The target is a DUF433 domain-containing protein from Acidobacteriota, possibly just one domain of it. The binding site combines a helical surface with neighbouring loops, and the binder is a nanobody, numbered sequentially along its chain.

Target sequence: MAAPDKVDWSECPLVEVKPGVQSGAPVLRGTRMPANAIVDNFDYGMSPAEIAEQFELPPDPVSAILAYAQSHRVAHPV

Starting nanobody: QVQLQESGGGLVQAGGSLRLSCAASGSISSILYMGWYRQAPGKQREFVAISLERSTLYAGSVKGRFTISRDNAKNTVYLQMNSLEPEDTAVYYCNVLDGSTQYWGQGTQVTVSA

Predicted starting complex, target first:
Amino acid sequence: MAAPDKVDWSECPLVEVKPGVQSGAPVLRGTRMPANAIVDNFDYGMSPAEIAEQFELPPDPVSAILAYAQSHRVAHPV
Amino acid sequence: QVQLQESGGGLVQAGGSLRLSCAASGSISSILYMGWYRQAPGKQREFVAISLERSTLYAGSVKGRFTISRDNAKNTVYLQMNSLEPEDTAVYYCNVLDGSTQYWGQGTQVTVSA
């Protein structure tokens, strides 16, 4: 079972890496919101709509990030 | 399985315009985004633009010059490229997320001459 907070973001058009933002962690493009935090909240039980509302994020990119993450999780030891 | 067919590339003079198309076909379930990347010789592939159901995102270098749009009835994304510059010369790749599966086109060449 892959860890729910480890995703290969390298081909995701919805994220960007910016120097000085979140120590270089991938963020939702145009925001400071870590992509992994979106995934973590979803895995904890929040719906995509709840995540978008709670963190004041655009709902379409949140849904798409979660769909992308579903097939790009990196397997690691449990 | 989804197949992507890109078209619309070519040679154009600086200041000119081109419109790229990418049609998705096959076993389509739910397209979440369609978009474009590009790769110039000797450079890394870079994000250009992406269209979601209700929003769009653009790379800073193309904002204001390129416009992405979708025809959902045809499962086709378009990239209108205006005010083209030699630096826009690249192979442009269509990129689609259907369900949770990402698909890439084979690319279409855009060449902008001075």

All structures and outcomes here are computed from models of the interface, not measured. Each trial is compared with the parent sequence, the best design so far. Changes are always in the binder.

Trial 1. Is Glu53Lys/Leu57Ala expected to gain affinity?

Prediction: No, affinity is about the same, and the parent stays. In CDR2, Lys53 removes a like-charge pairing with the target's Asp60 but only grazes that residue, while the binder's Arg54 stops packing against it. Ala57 still reaches target Arg29. Relieving the repulsion brings no net gain in this combination.

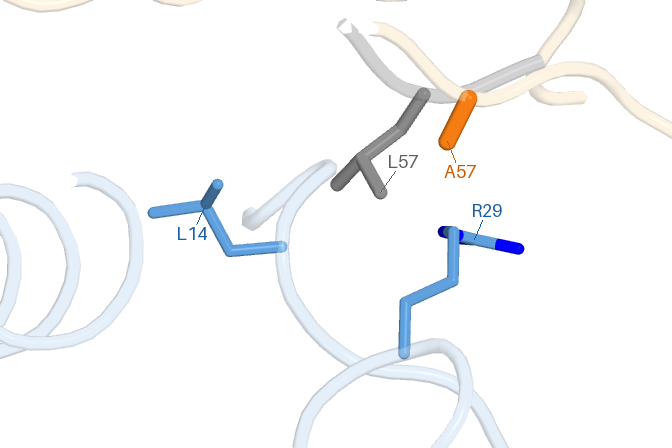
Leu57Ala beside target Leu14 and Arg29, with the old side chain gray, the new one orange and target residues blue. Here and below, any dashes link polar atoms that lie close in one sampled model; the text follows the consensus of the predictions, so the two can differ.

Trial 2. Does Tyr33Trp/Glu53Gly/Ser55Pro make the modelled association less stable?

Prediction: Yes, it becomes less stable, with no reliable binding pose. In the parent, Tyr33 of CDR1 rests against the target's nonpolar Pro13, Leu14 and Ala64. Tryptophan may be too large there, or glycine and proline may reshape CDR2 near target Asp60.

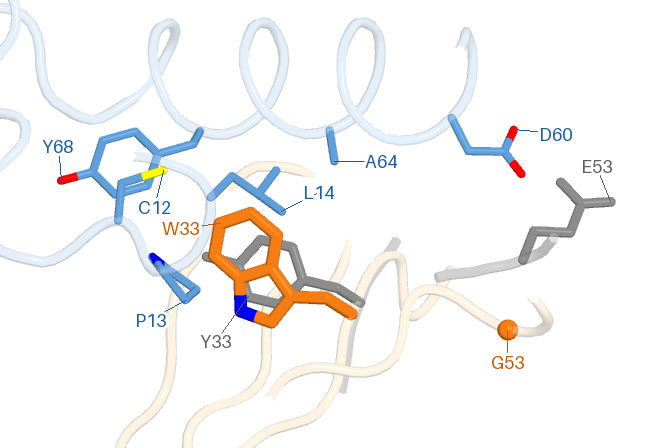
Tyr33Trp and Glu53Gly near target Pro13, Leu14, Asp60 and Ala64.

Trial 3. Could you say whether Leu32Met/Leu52Phe/Ser100Gln is favourable for binding?

Prediction: It is roughly neutral, so the parent stays. Met32 in CDR1 spreads over target Ser63, Ala64 and Ala67, Phe52 in CDR2 adds Ala64, and Gln100 in CDR3 adds Ala67 and Gln70. However, binder Phe47 loses its packing on Pro13, and Gln102 loses Tyr68. The gains and losses may cancel.

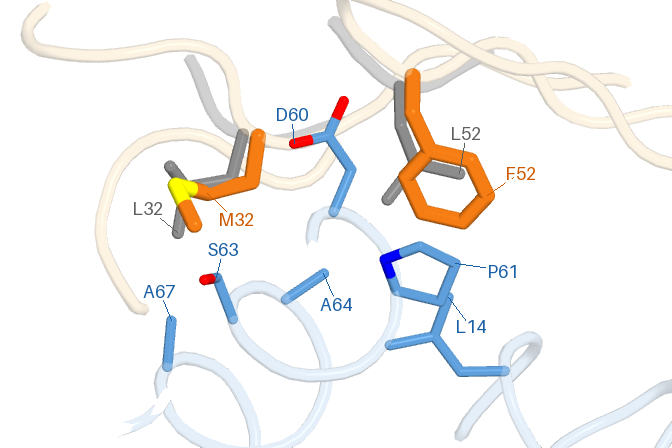
Leu52Phe and Leu32Met near target Leu14, Pro61, Ser63, Ala64 and Ala67.

Trial 4. We need a binder at least as good as the parent sequence. Does Ile50Glu/Arg54Gln/Leu97Met clear that bar?

Prediction: No, it falls far short, and the model cannot place it confidently. Glu50 puts a charge where CDR2 packed on target Pro13, and Gln54 cannot keep arginine's salt bridge to Asp60. Met97 replaces the CDR3 leucine lying against target Ala67 and Tyr68. Burying a charge is a plausible cost, though any of the three could contribute.

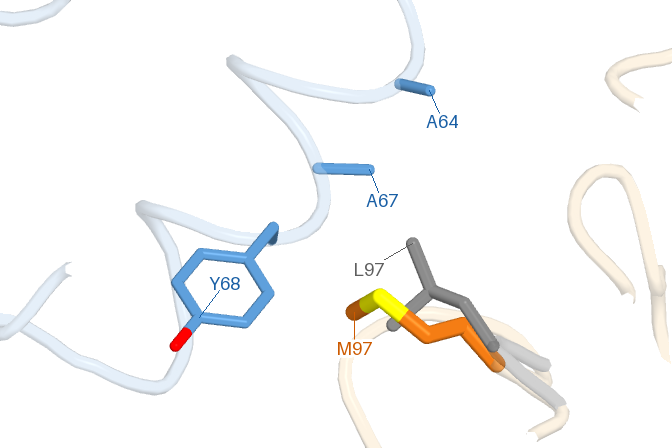
Leu97Met, overlaid on the parent's pose, with target Ala64, Ala67 and Tyr68.

Trial 5. Is Leu57Ile/Gly99Asn expected to gain affinity?

Prediction: No, affinity is essentially unchanged, and neither change is kept. Ile57 meets target Arg29 as leucine did, and CDR3 position 99 still only brushes Ala67. The salt bridge from binder Arg54 to Asp60 disappears, which suggests that it is dispensable.

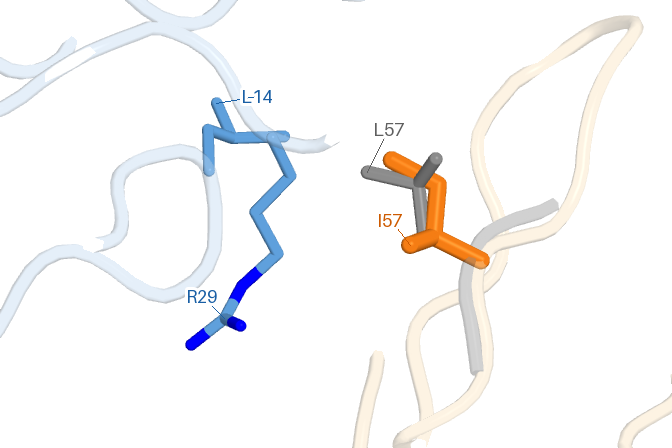
Leu57Ile beside target Leu14 and Arg29.

Trial 6. Does Ile50Met/Gln102Asn make the modelled association less stable?

Prediction: Yes, much less stable, and no dependable pose emerges. Methionine stays nonpolar but gives up the branched shape that fitted against target Pro13. In CDR3, the shorter Asn102 may not reach target Tyr68 as glutamine did. Even conservative changes can be costly together.

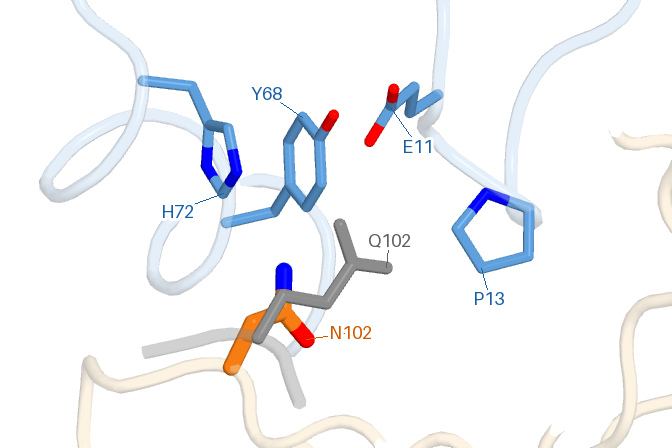
Gln102Asn near target Glu11, Pro13, Tyr68 and His72.

Trial 7. Would Asn95Asp/Leu97Lys be favourable for binding?

Prediction: No, it is strongly unfavourable, leaving the pose uncertain. Both changes add charge to CDR3, one at the fringe of target Pro13 and the other where leucine covered Ala67 and Tyr68. These largely nonpolar surfaces probably cannot repay the cost of stripping water from a charged group.

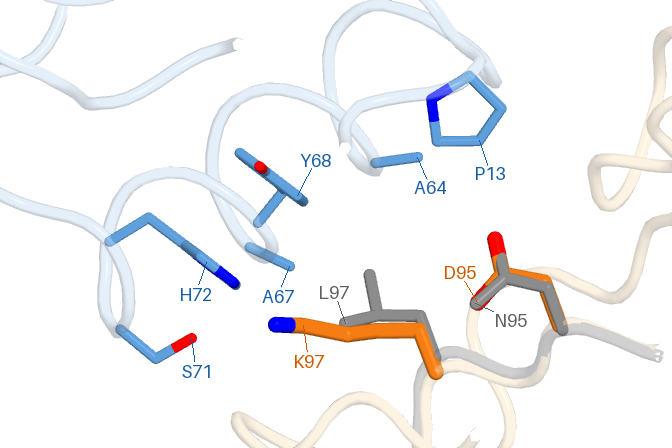
Leu97Lys and Asn95Asp, overlaid on the parent's pose, near target Pro13, Ala67 and Tyr68.

Trial 8. Does Leu57Tyr/Ser100Phe at least match the parent sequence?

Prediction: Yes, it far surpasses it and becomes the new parent. Tyr57 keeps the contact with target Arg29 and extends to Pro61. Phe100 retains the backbone hydrogen bond to target Ser71 and adds packing on Ala67 and Gln70. Flat rings may cover these surfaces well, though the two effects cannot be separated. Gln100 reached the same residues in trial 3 without a net gain, so a contact alone guarantees little.

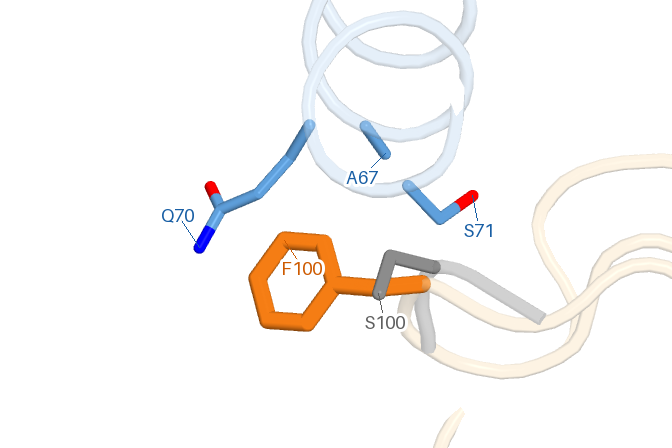
Ser100Phe beside target Ala67, Gln70 and Ser71.

Trial 9. Is Ile50Val/Arg54Ser expected to gain affinity?

Prediction: Yes, affinity improves, and both changes carry forward. Val50 is smaller but still branched and nonpolar, and it stays against target Pro13. Ser54 keeps the backbone hydrogen bond to Asp60 and trades arginine's packing for another hydrogen bond. Binder Glu53 also no longer sits close to that like charge. A short donor may suit this acidic spot better than a long, flexible one.

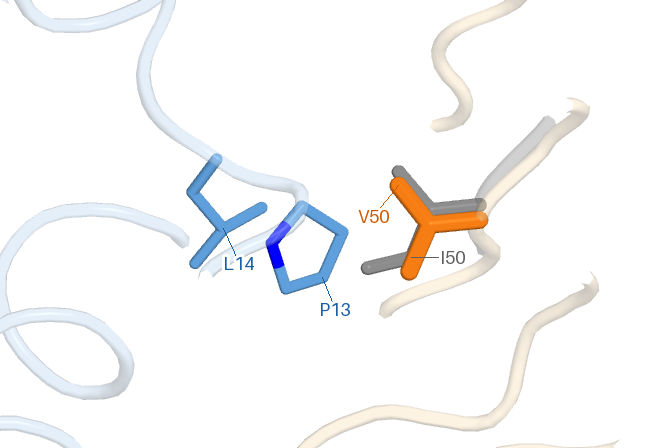
Ile50Val beside target Pro13 and Leu14.

Trial 10. Does Tyr33Glu/Tyr57Leu make the modelled association less stable?

Prediction: Yes, far less stable, with no trustworthy pose. Glu33 replaces a ring on target Pro13 and Leu14 with a charge, while Leu57 removes the ring lying on Leu14 and Arg29. The starting design bound in the model with Leu57, so Glu33 is the likelier reason the pose is lost.

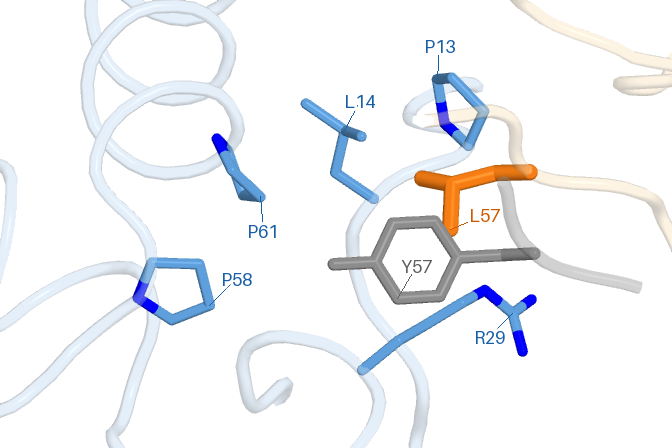
Tyr57Leu near target Leu14, Arg29 and Pro61.

Trial 11. Could you say whether Tyr33Phe/Val50Ser is favourable for binding?

Prediction: It is very unfavourable, and the placement becomes unreliable. Both parent residues pack on target Pro13. Phe33 keeps the ring but loses the hydroxyl, and Ser50 is smaller and more polar than valine. Losing nonpolar cover over the proline may be the problem, but a role for the hydroxyl cannot be excluded.

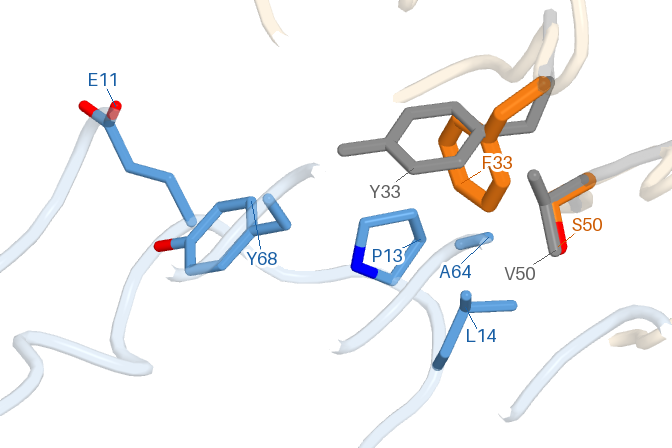
Tyr33Phe and Val50Ser, overlaid on the parent's pose, near target Pro13, Leu14 and Ala64.

Trial 12. Does Leu52Thr/Glu53Arg/Ser55Thr hold its own against the parent sequence?

Prediction: Yes, it surpasses it, and all three CDR2 changes are kept. Thr52 preserves leucine's contacts with target Leu14, Asp60 and Pro61. Thr55, with its extra methyl group, now packs on Pro61. Arg53 only skims Asp60, though its charge may help. Elsewhere, binder Tyr33 and Leu97 gain contact with Ala64, and Val50 with Leu14, suggesting that the interface settles more snugly.

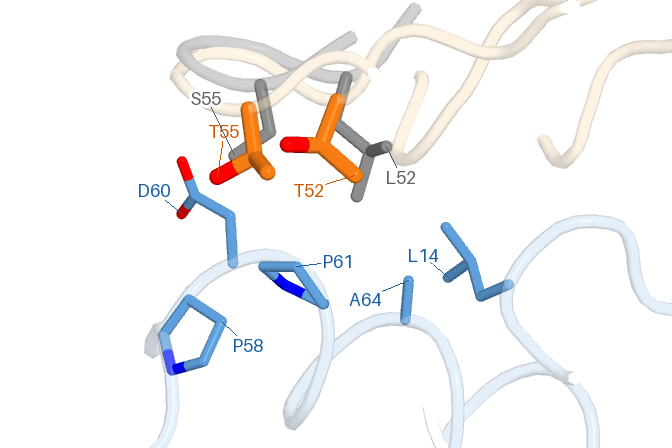
Leu52Thr and Ser55Thr near target Leu14, Asp60 and Pro61.

Trial 13. Is Leu32Lys/Thr52Arg/Phe100Arg expected to gain affinity?

Prediction: No, affinity drops sharply, and no pose is convincing. Long, positive side chains replace residues that packed on target Ala64 (Leu32), on Leu14, Asp60 and Pro61 (Thr52), and on Ala67 and Gln70 (Phe100). Any attraction to Asp60 is probably outweighed by placing charges against mostly uncharged surface.

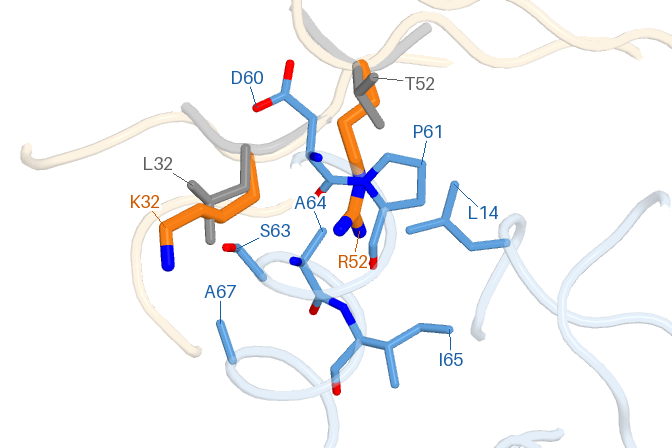
Thr52Arg and Leu32Lys, overlaid on the parent's pose, near target Leu14, Asp60, Pro61 and Ala64.

Trial 14. Does Ser54Tyr/Tyr57Trp/Phe100Trp make the modelled association less stable?

Prediction: Yes, stability falls. Both tryptophans touch the same target residues as the rings they replace. Tyr54 swaps serine's extra hydrogen bond to Asp60 for packing. Binder Thr52 and Arg53 gain hydrogen bonds to Asp60, while Tyr33 loses contact with Ala64. The added bulk may disturb the fit, but the contacts do not clearly explain the decline.

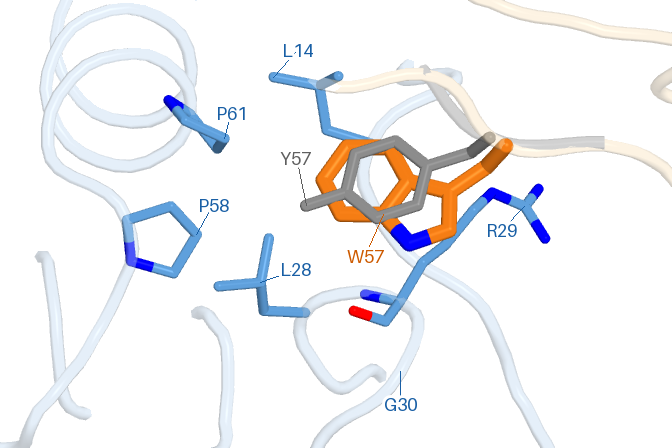
Tyr57Trp near target Leu14, Arg29 and Pro61.

Trial 15. Would Leu32Thr/Leu97Phe be favourable for binding?

Prediction: No, it is markedly unfavourable, and the model finds no secure pose. Both parent leucines touch target Ala64, and Leu97 also lies against Ala67 and Tyr68. Threonine may cover this helix poorly, or the rigid phenylalanine ring may not fit where leucine did.

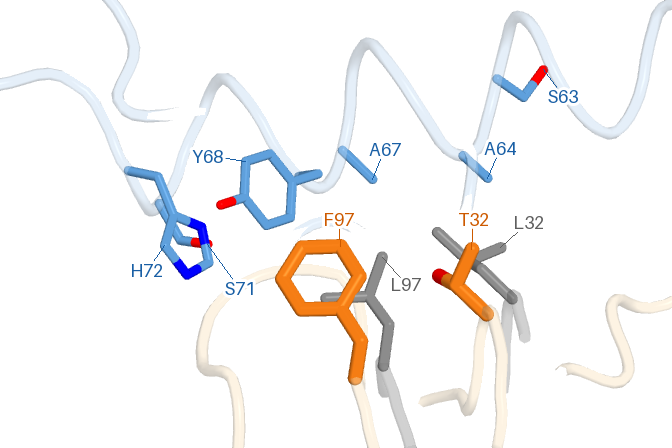
Leu97Phe and Leu32Thr near target Ala64, Ala67 and Tyr68.

Trial 16. Is Tyr33Asn/Phe100Ser at least as good as the parent sequence?

Prediction: No, it falls far below it, without a credible pose. Small polar residues replace the rings covering target Pro13, Leu14 and Ala64 at position 33, and Ala67 and Gln70 at position 100. Earlier designs held a pose with Ser100, which points toward Asn33 without proving it responsible.

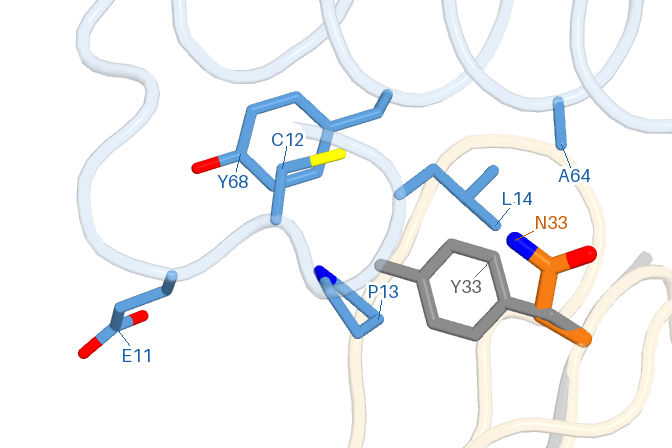
Tyr33Asn, overlaid on the parent's pose, near target Pro13, Leu14 and Ala64.

The best design overall comes from trial 12 and carries Ile50Val/Leu52Thr/Glu53Arg/Arg54Ser/Ser55Thr/Leu57Tyr/Ser100Phe. It is predicted to bind far better than the starting nanobody, with a confidently modelled interface.

Final sequence: QVQLQESGGGLVQAGGSLRLSCAASGSISSILYMGWYRQAPGKQREFVAVSTRSTTYYAGSVKGRFTISRDNAKNTVYLQMNSLEPEDTAVYYCNVLDGFTQYWGQGTQVTVSA

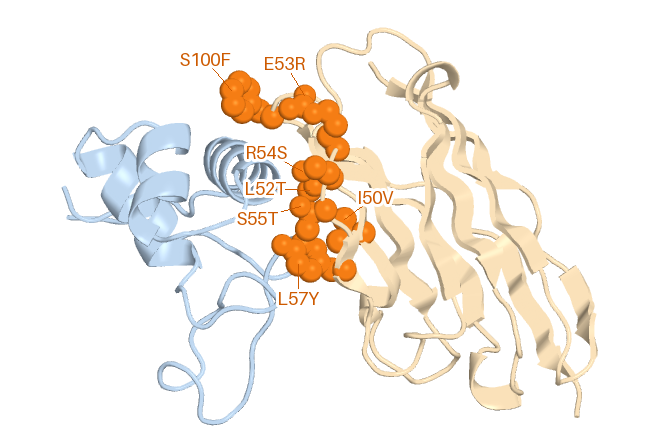
The final complex, with the target pale blue, the binder pale orange and side chains that differ from the start as orange spheres.

Against this target, the predictions favour nonpolar cover over the Pro13 and Leu14 loop, supplied by binder Tyr33, a branched Val50 and the framework's Tyr37 and Phe47. The framework's Arg45 and Trp104 meet target Glu11 alongside. On the helix bearing Ala64, Ala67 and Tyr68, they favour keeping binder Leu32 and Leu97, with Phe100 reaching Gln70 and hydrogen bonding to Ser71 through the backbone. Around target Asp60 and Pro61, they favour compact hydroxyl-bearing residues at binder positions 52, 54 and 55, with Tyr57 spanning Leu14, Arg29 and Pro61.

The predictions discourage charges at the packing positions and a general move to larger rings. Every variant that replaced Tyr33 or Leu97 fared worse, as did those with glutamate, methionine or serine at position 50. Since changes always came in groups, these preferences remain inferences about each position.